# Lecture Notes: Tuning a Nanobody Interface, One Candidate at a Time

The target is UDP-N-acetylbacillosamine N-acetyltransferase from Verrucomicrobiales.

Target sequence: MKTVLIGAGGHGRVLMEALLPVRFDAILDSHPGLEKVFGVPVIGGDDKLAQLAGLGFTHFVIGVGSARCCTLRARLFREALAAGLQPLTITHATAWTSPSSEIAAGCQFLPRAVVHTRARLEANVLVNTAAVVEHDCHIGAHSHIATGALICGNVMIGESCHIGAGAVIRQGLRLGSGCLVAAGAVVVKDVEDGQTVLGVPARPQND

Starting nanobody, numbered sequentially along the chain: QVQLVESGGGLVQPGRSLRLSCAASGYTISSREMAWYRQAPGKQRELVASITSSGSTFYADSVKGRFTISRDNGKNTVYLQMNSLKPEDTAVYYCNVFDRQYWGQGTQVTVSS

Co-folded model of the target and the binder:
């Protein structure tokens, strides 16, 4: 099994450490002049994806997080799949996922991440350090539940959402796709597709 | 028990069209990203197209402009319209959710003169 890390910024480097002693075989990163990260060679940018299956690569890990939107994470995931690679699910030793949870391919569970009873996580979901996804939640593909975010029970979150660090989503709410919840926000009402919400209580941002 | 049953494959000449169908049972597709994959002999299985629950689509570069993925949530079915077929499209075609744990037998598409 040969595994490529796609992106070696901050998130990618966290994943490299989280997998130790297991190491990636190569990195794709577009940063000029970057040749190695933690001793792992950088072999080119994203334009090299189509060649990797021919070089014996079989698996990939998305090393790109999100700060405001998940479009890059989602695009790279699909491009790697189109190159014939399979996503690797990452579970840190201190993370816990309930036996009754349903976890789709390529999810990432960073230190102390928790996924509770009957939660369903779609492909490429990132549950970052110390984030909690409570019972019976549904988290759409490519979404990022950022550091320390608390998703209360029976919450539905659509695809490609960024739930900011330390945010709280109250029980039973529905958030659409492409939403941005700012760091520290306390969401007490449903959020429509594409909306940005912030504050305590969170309110829509109408720029 | 989740089942995904692919159909609509066949032998066709280059330049012709086929429409693949994927019927899901034991599973509701309406909230899921669905995808078509293909595997040619001696190659790894690769994503061909995907469609999100909101209807946004992705296509591999090799099929852009020629293939169209669609979904009918009422019939719990995903489709792949394949136009302008080339010999390079010859493969077994599979549908799946992104969890990739539930593979059917696929449907063979052969494009040959």
């Amino acid at each position: 099994m040969k595994t490529v890390l796609i992106g070696a910024g901050g998130h990618g480097r966290v994943l490299m450490e989280a997998l130790l002693p297991v190491r990636f075989d190569a990195i794709l990163d577009s940063h000029p002049g970057l040749e190695k990260v933690f001793g792992v060679p950088v072999i080119g940018g994203d334009d090299k994806l189509a060649q990797l299956a021919g070089l014996g690569f079989t698996h990939f890990v998305i090393g790109v997080g999100s700060a405001r939107c998940c479009t890059l994470r989602a695009r790279l995931f699909r491009e790697a799949l189109a190159a014939g690679l399979q996503p690797l699910t990452i579970t840190h030793a201190t993370a816990w996922t309930s036996p009754s949870s349903e976890i789709a391919a390529g999810c990432q569970f960073l230190p102390r991440a928790v996924v509770h009873t009957r939660a369903r996580l779609e492909a490429n979901v990132l549950v970052n350090t110390a984030a909690v996804v409570e019972h019976d939640c549904h988290i759409g593909a490519h979404s990022h539940i950022a550091t320390g975010a608390l998703i209360c029970g029976n919450v539905m979150i659509g695809e490609s959402c960024h739930i900011g660090a330390g945010a709280v989503i109250r029980q039973g709410l529905r958030l659409g796709s492409g939403c941005l919840v700012a760091a520290g926000a306390v969401v007490v009402k449903d959020v429509e597709d594409g909306q940005t919400v912030l504050g305590v209580p969170a309110r829509p941002q109408n720029d | 028990q989740v089942q995904l049953v692919e159909s609509g494959g066949g032998l066709v000449q280059p330049g012709r069209s086929l429409r693949l169908s994927c019927a899901a049972s034991g599973y509701t597709i309406s909230s899921r990203e669905m995808a078509w994959y293909r595997q040619a002999p001696g190659k790894q299985r690769e994503l061909v197209a995907s469609i999100t629950s909101s209807g946004s689509t992705f296509y591999a570069d090799s099929v852009k402009g020629r293939f169209t993925i669609s979904r009918d949530n009422g019939k719990n079915t995903v489709y792949l319209q394949m136009n302008s077929l080339k010999p390079e499209d010859t493969a077994v075609y599979y549908c799946n959710v992104f969890d990739r744990q539930y593979w059917g037998q696929g449907t063979q598409v052969t494009v040959s003169s």

Every structure here is modelled, and every effect on binding is a computed interface score rather than a laboratory measurement.

## 1. R32Q

The first candidate carries one substitution, R32Q, in the binder's CDR1. Our model suggests that R32Q strongly hinders recognition of the target. In the parent, binder Arg32 forms a salt bridge with target Glu122, while also lying against target Arg120, a residue of like charge. The model finds no dependable placement for Gln32. A likely reason is that glutamine has no charge with which to answer Glu122. The parent stays as it was, with Arg32.

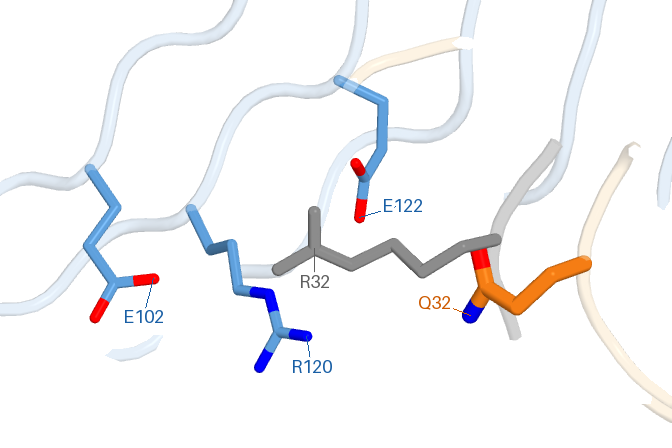
Close-up of R32Q, with the old side chain in gray, the new one in orange, and target residues Glu102, Arg120 and Glu122 in blue. In every panel, a dashed line is a polar contact in that particular model; the text follows the consensus of the predictions, so the two can differ.

## 2. E33R

The next candidate carries E33R, at the neighboring CDR1 position. E33R is predicted to leave the nanobody a much weaker binder. In the parent, binder Glu33 pairs with target Arg78 in a salt bridge and hydrogen-bonds to target His142, despite having the acidic target residue Glu159 nearby. Arg33 has no reliably modelled position. The substitution reverses the charge, so the attraction to Arg78 would probably become repulsion. Glu33 is retained.

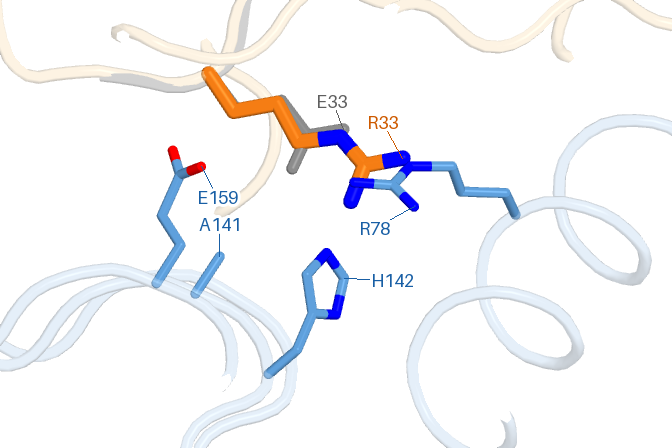
Close-up of E33R, laid onto the earlier design's pose, with target residues Arg78, Ala141, His142 and Glu159.

## 3. T52D/F98L

This candidate combines T52D in CDR2 with F98L in CDR3. All told, the T52D/F98L variant is predicted to bind the target far more strongly. Binder Thr52 rests against target Glu159 in the parent; Asp52 instead places a like charge near it. Binder Phe98 covers target Phe77, Arg78, Leu81, Ala123 and His142, whereas Leu98 keeps only Phe77, Leu81 and Ala123. Those three are nonpolar, which plausibly suits leucine. The two substitutions arrive together, however, so the gain cannot be divided between them. Both are carried forward in the new parent.

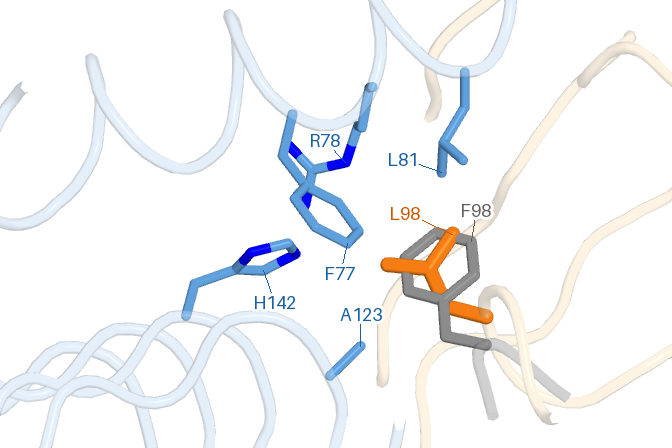
Close-up of F98L, with target residues Phe77, Arg78, Leu81, Ala123 and His142.

## 4. L98M

Here the parent's new leucine is replaced through L98M. Here's the takeaway for L98M: predicted binding deteriorates. Binder Leu98 touches target Phe77, Leu81 and Ala123, while Met98 holds on to Phe77 alone. Both side chains are nonpolar, so the likelier cause is lost contact rather than a change in polarity. Leu98 stays in the parent.

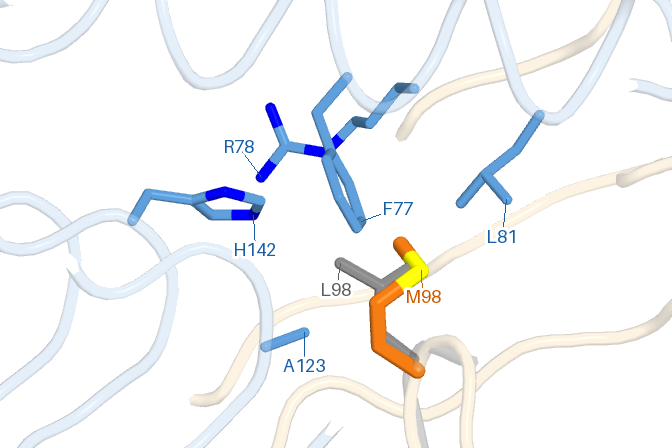
Close-up of L98M, with target residues Phe77, Arg78, Leu81, Ala123 and His142.

## 5. F58H

This candidate carries F58H, in the binder's CDR2. With F58H in place, predicted binding to the target is far weaker than for the parent. Binder Phe58 lies over target Arg78, Glu79 and Ala82. His58 is not placed with any confidence by the model. Histidine is also aromatic, but it is smaller and more polar, and probably a poorer cover for this patch. The parent keeps Phe58.

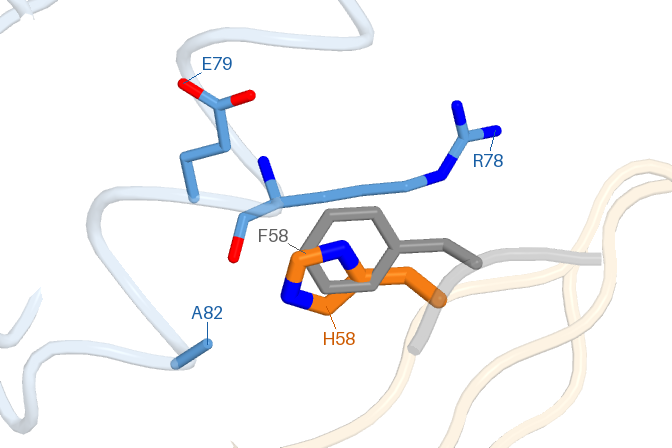
Close-up of F58H, with target residues Arg78, Glu79 and Ala82.

## 6. S31G

The substitution here is S31G, in CDR1. The effect of S31G on predicted binding is essentially neutral. Binder Ser31 makes only marginal contact with target His138 and Glu159, and Gly31 keeps just a trace of the latter. Nearby, binder Arg32 now rests against target Glu122. With so little contact at stake, removing the small serine side chain probably costs little. The substitution is not adopted, and Ser31 remains.

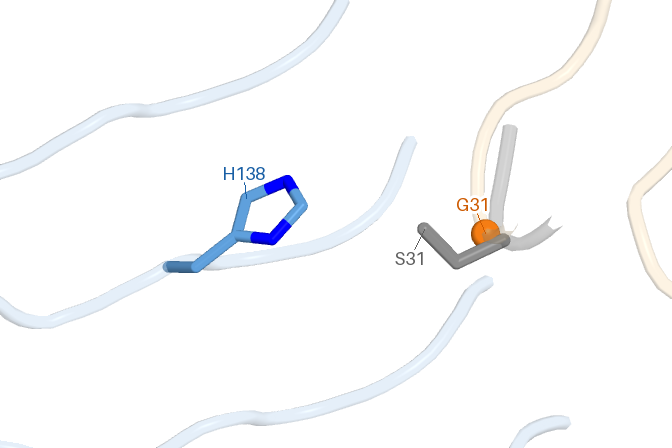
Close-up of S31G, with target residue His138.

## 7. R32Q/S53V

This candidate pairs R32Q in CDR1 with S53V in CDR2. Our model suggests that R32Q/S53V severely hinders recognition of the target. Gln32 does hydrogen-bond to target Glu122, but the salt bridge made by Arg32 is gone. Binder Arg100 forms its own salt bridge with Glu122, at the price of sitting near target Arg120. At position 53, the backbone hydrogen bond to target Glu159 survives, while the serine's additional hydrogen bond gives way to valine packing. Less charge and polarity facing two acidic residues may explain the loss, though the pair does not show which substitution matters more. Neither is kept.

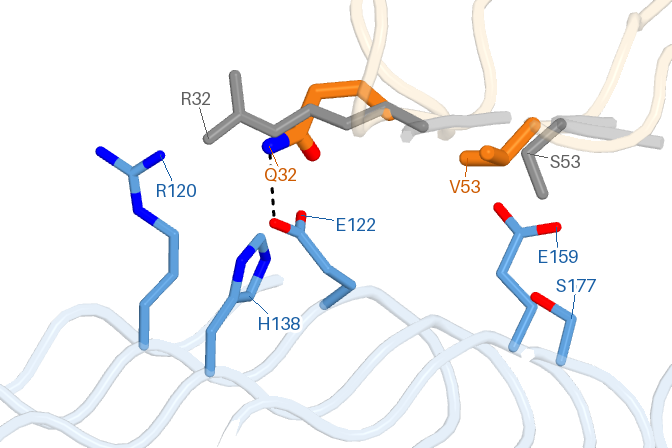
Close-up of R32Q/S53V, with target residues Arg120, Glu122, His138, Glu159 and Ser177.

## 8. R32K/D99A

Next come R32K in CDR1 and D99A in CDR3. R32K/D99A is predicted to leave the nanobody a stronger binder. Lys32 preserves the salt bridge with target Glu122 and also packs against it, with no close approach to target Arg120 noted. Binder Asp99 touches target Ala105 in the parent, whereas Ala99 meets target Phe77. Elsewhere, binder Glu33 loses a backbone hydrogen bond to target Glu159. An uncharged, nonpolar residue plausibly suits Phe77 better than an acid would, but the two effects are not separated. Both substitutions enter the new parent.

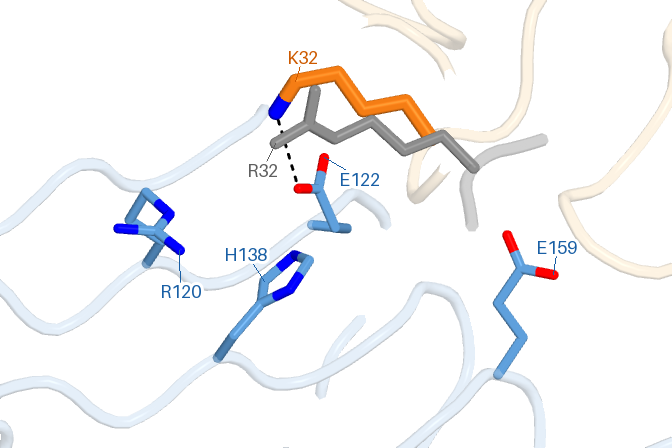
Close-up of R32K, with target residues Arg120, Glu122, His138 and Glu159.

## 9. A99V/Q101H

Two CDR3 substitutions make up this candidate: A99V and Q101H. All told, the A99V/Q101H variant is predicted to bind the target more weakly. Val99 gains contacts, reaching target Phe77, Leu81, Pro87, Ala105 and Ala123, where Ala99 meets Phe77 only. His101, like Gln101 before it, is peripheral, grazing target Ala105. These contacts do not explain the decline, and more packing is evidently no guarantee of a better score. The parent retains Ala99 and Gln101.

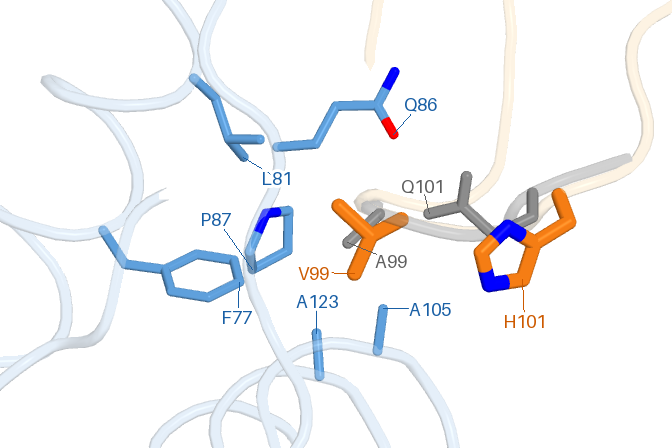
Close-up of A99V/Q101H, with target residues Phe77, Leu81, Gln86, Pro87, Ala105 and Ala123.

## 10. F58Q

This candidate returns to CDR2 with F58Q. Here's the takeaway for F58Q: predicted binding deteriorates sharply. Binder Phe58 again covers target Arg78, Glu79 and Ala82, and the model cannot settle Gln58 in its place. Glutamine lacks both the aromatic ring and the nonpolar surface of phenylalanine, a probable reason for the loss. Phe58 remains.

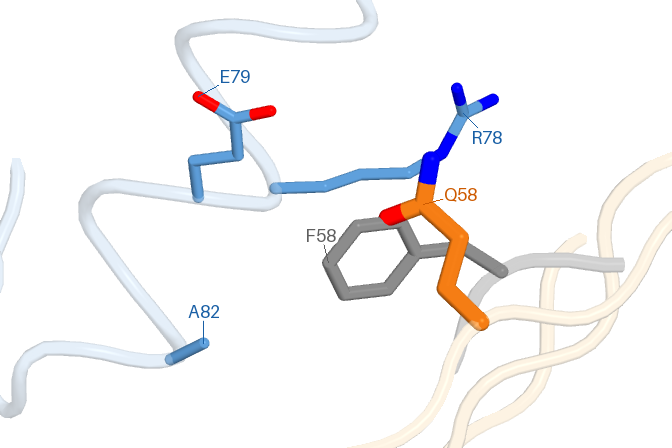
Close-up of F58Q, with target residues Arg78, Glu79 and Ala82.

## 11. K32R/L98F

This candidate brings K32R in CDR1 together with L98F in CDR3. With K32R/L98F in place, predicted binding to the target is far weaker than for the parent. Arg32 keeps the salt bridge with target Glu122 but comes close to target Arg120, where like charges may repel. Phe98 touches target Phe77, Arg78, Leu81, Ala123 and His142, a wider set than the Phe77 and Leu81 met by Leu98. The broader contact does not rescue the candidate, and the blame cannot be assigned to either substitution. Lys32 and Leu98 stay.

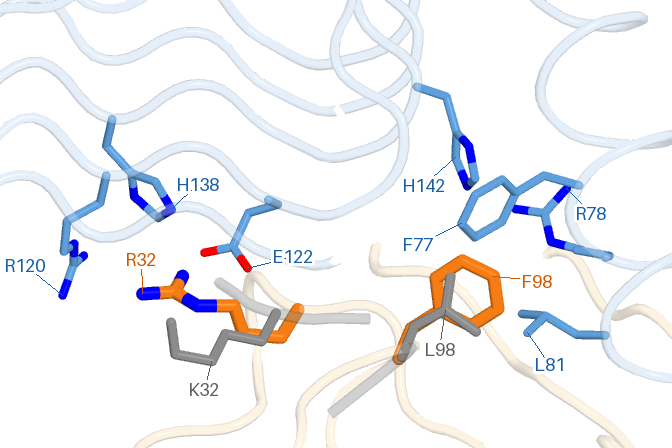
Close-up of K32R/L98F, with target residues Phe77, Arg78, Leu81, Arg120, Glu122, His138 and His142.

## 12. S31Y/L98F

Here S31Y in CDR1 is combined with L98F in CDR3. The effect of S31Y/L98F on predicted binding is strongly detrimental. Tyr31 makes only slight contact with target His138, despite its larger side chain. Phe98 reaches target Leu81 and Ala123 but no longer Phe77, and binder Ala99 loses Phe77 too. Binder Arg100 gains a salt bridge with target Glu102. The weakened nonpolar contact around Phe77 may contribute, though the two substitutions remain entangled. Neither is carried forward.

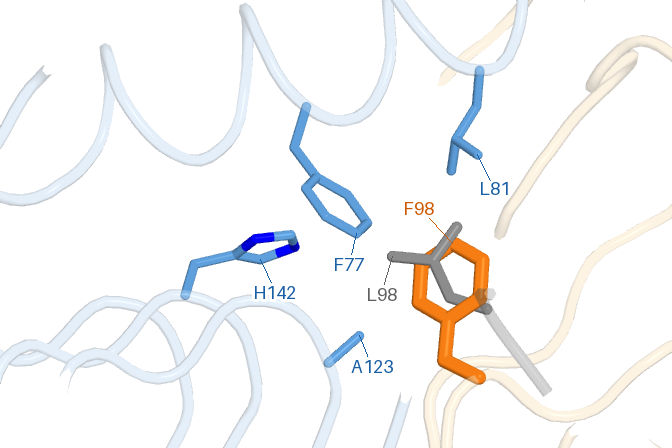
Close-up of L98F from the S31Y/L98F candidate, with target residues Phe77, Leu81, Ala123 and His142.

## 13. S50G/S53D

Both substitutions in this candidate, S50G and S53D, lie in CDR2. Our model suggests that S50G/S53D greatly hinders recognition of the target. Binder Ser50 has only a fleeting contact with target Arg78, while Ser53 hydrogen-bonds to target Glu159, including through its backbone. Neither replacement is confidently positioned. Asp53 would bring a negative charge toward an acidic residue, a plausible source of trouble, but S50G is not tested separately. The parent keeps both serines.

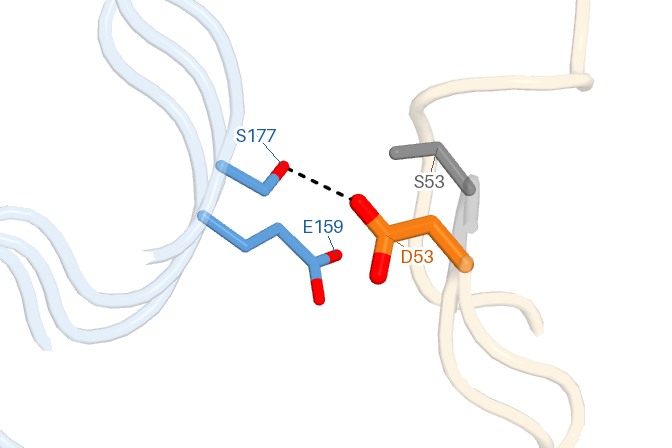
Close-up of S53D, with target residues Glu159 and Ser177.

## 14. D52I/S54A

This candidate pairs D52I with S54A, again in CDR2. D52I/S54A is predicted to leave the nanobody a weaker binder. Binder Asp52 lies against target Glu159 despite their like charges; Ile52 keeps the packing and removes the charge conflict. Binder Ser54 loses a faint contact with Glu159 on becoming alanine. On charge alone one might expect relief, so the contacts leave this decline unexplained. Asp52 and Ser54 remain.

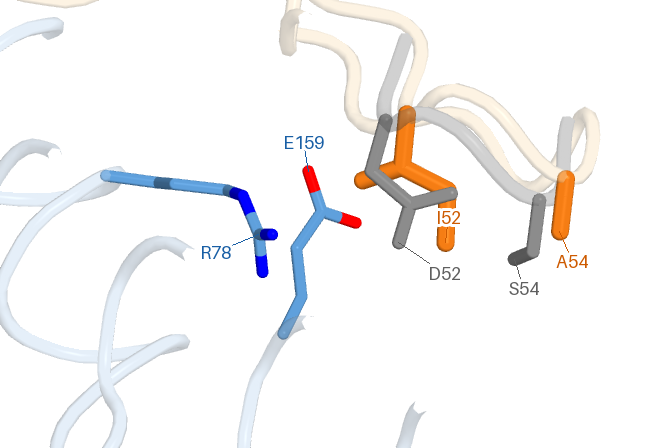
Close-up of D52I/S54A, with target residues Arg78 and Glu159.

## 15. K32W

The single substitution here is K32W, in CDR1. All told, the K32W variant is predicted to bind the target about as well as the parent. Trp32 gives up the salt bridge with target Glu122 but packs against Glu122, His138, Gly140 and Met156. Elsewhere, binder Tyr27 now packs on target Arg120, Glu33 gains a backbone hydrogen bond to target Glu159, and Ser53 hydrogen-bonds to target Ser177. Broad aromatic packing probably offsets the lost charge pair. The parent nevertheless keeps Lys32.

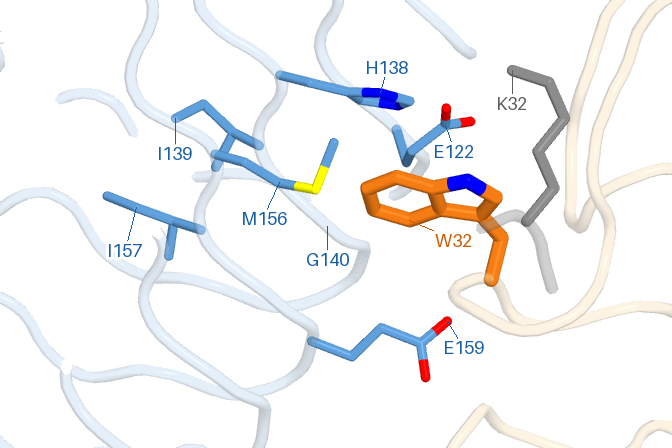
Close-up of K32W, with target residues Glu122, His138, Ile139, Gly140, Met156, Ile157 and Glu159.

## 16. Q101D

This candidate carries Q101D, in CDR3. Here's the takeaway for Q101D: predicted binding improves. Binder Gln101 only grazes target Gln86 and Ala105, and Asp101 has no lasting contact with the target. Its neighbor Ala99, however, now packs on Ala105 and shares a backbone-to-backbone hydrogen bond with it, while binder Glu33 regains a backbone hydrogen bond to target Glu159. The benefit therefore seems indirect, though the contacts do not show how Asp101 produces it. Q101D joins the parent.

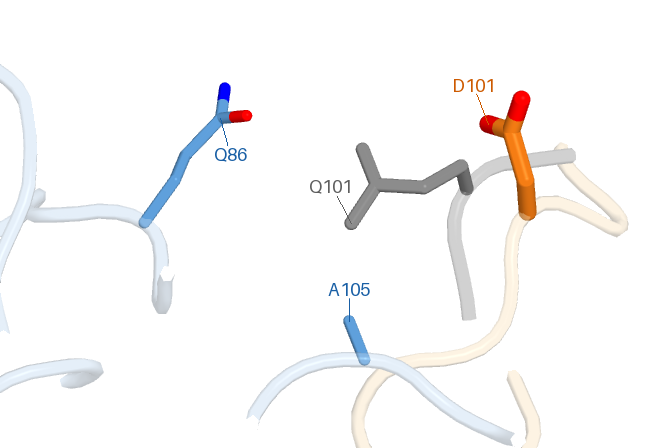
Close-up of Q101D, with target residues Gln86 and Ala105.

## The final design

The last parent is the best design overall, predicted to bind far more strongly than the starting nanobody. It carries R32K, T52D, F98L, D99A and Q101D.

Final nanobody sequence: QVQLVESGGGLVQPGRSLRLSCAASGYTISSKEMAWYRQAPGKQRELVASIDSSGSTFYADSVKGRFTISRDNGKNTVYLQMNSLKPEDTAVYYCNVLARDYWGQGTQVTVSS

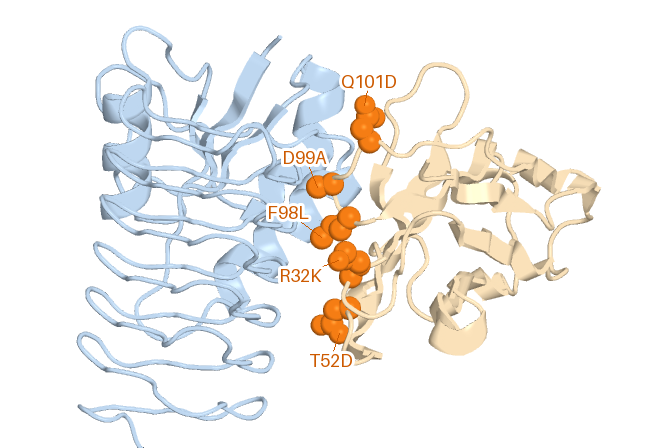
The whole final complex, with the target in pale blue, the binder in pale orange, and side chains that differ from the start as orange spheres.

## What this target wants from a binder

The predictions favor complementary charge in CDR1. Position 33 wants an acid facing target Arg78, and reversing its charge is costly. Position 32 suits lysine near target Glu122; tryptophan scores equally well, while glutamine fails both alone and in company.

Position 58 calls for phenylalanine over target Arg78, Glu79 and Ala82; histidine and glutamine are both poor substitutes. At position 98, leucine is favored near target Phe77 and Leu81. Methionine is worse, and the evidence against phenylalanine comes only from combined substitutions.

Small alanine at position 99 and aspartate at 101 belong to the best design, though only Q101D is tested alone. Serine at 53 is worth keeping beside target Glu159, since valine and aspartate both appear in much weaker pairs. Aspartate at 52 is favored more tentatively, because it is never isolated. Position 31 tolerates glycine.

Above all, avoid losing the charge pairing at 33 or the aromatic cover at 58, and do not assume that added contacts mean stronger predicted binding.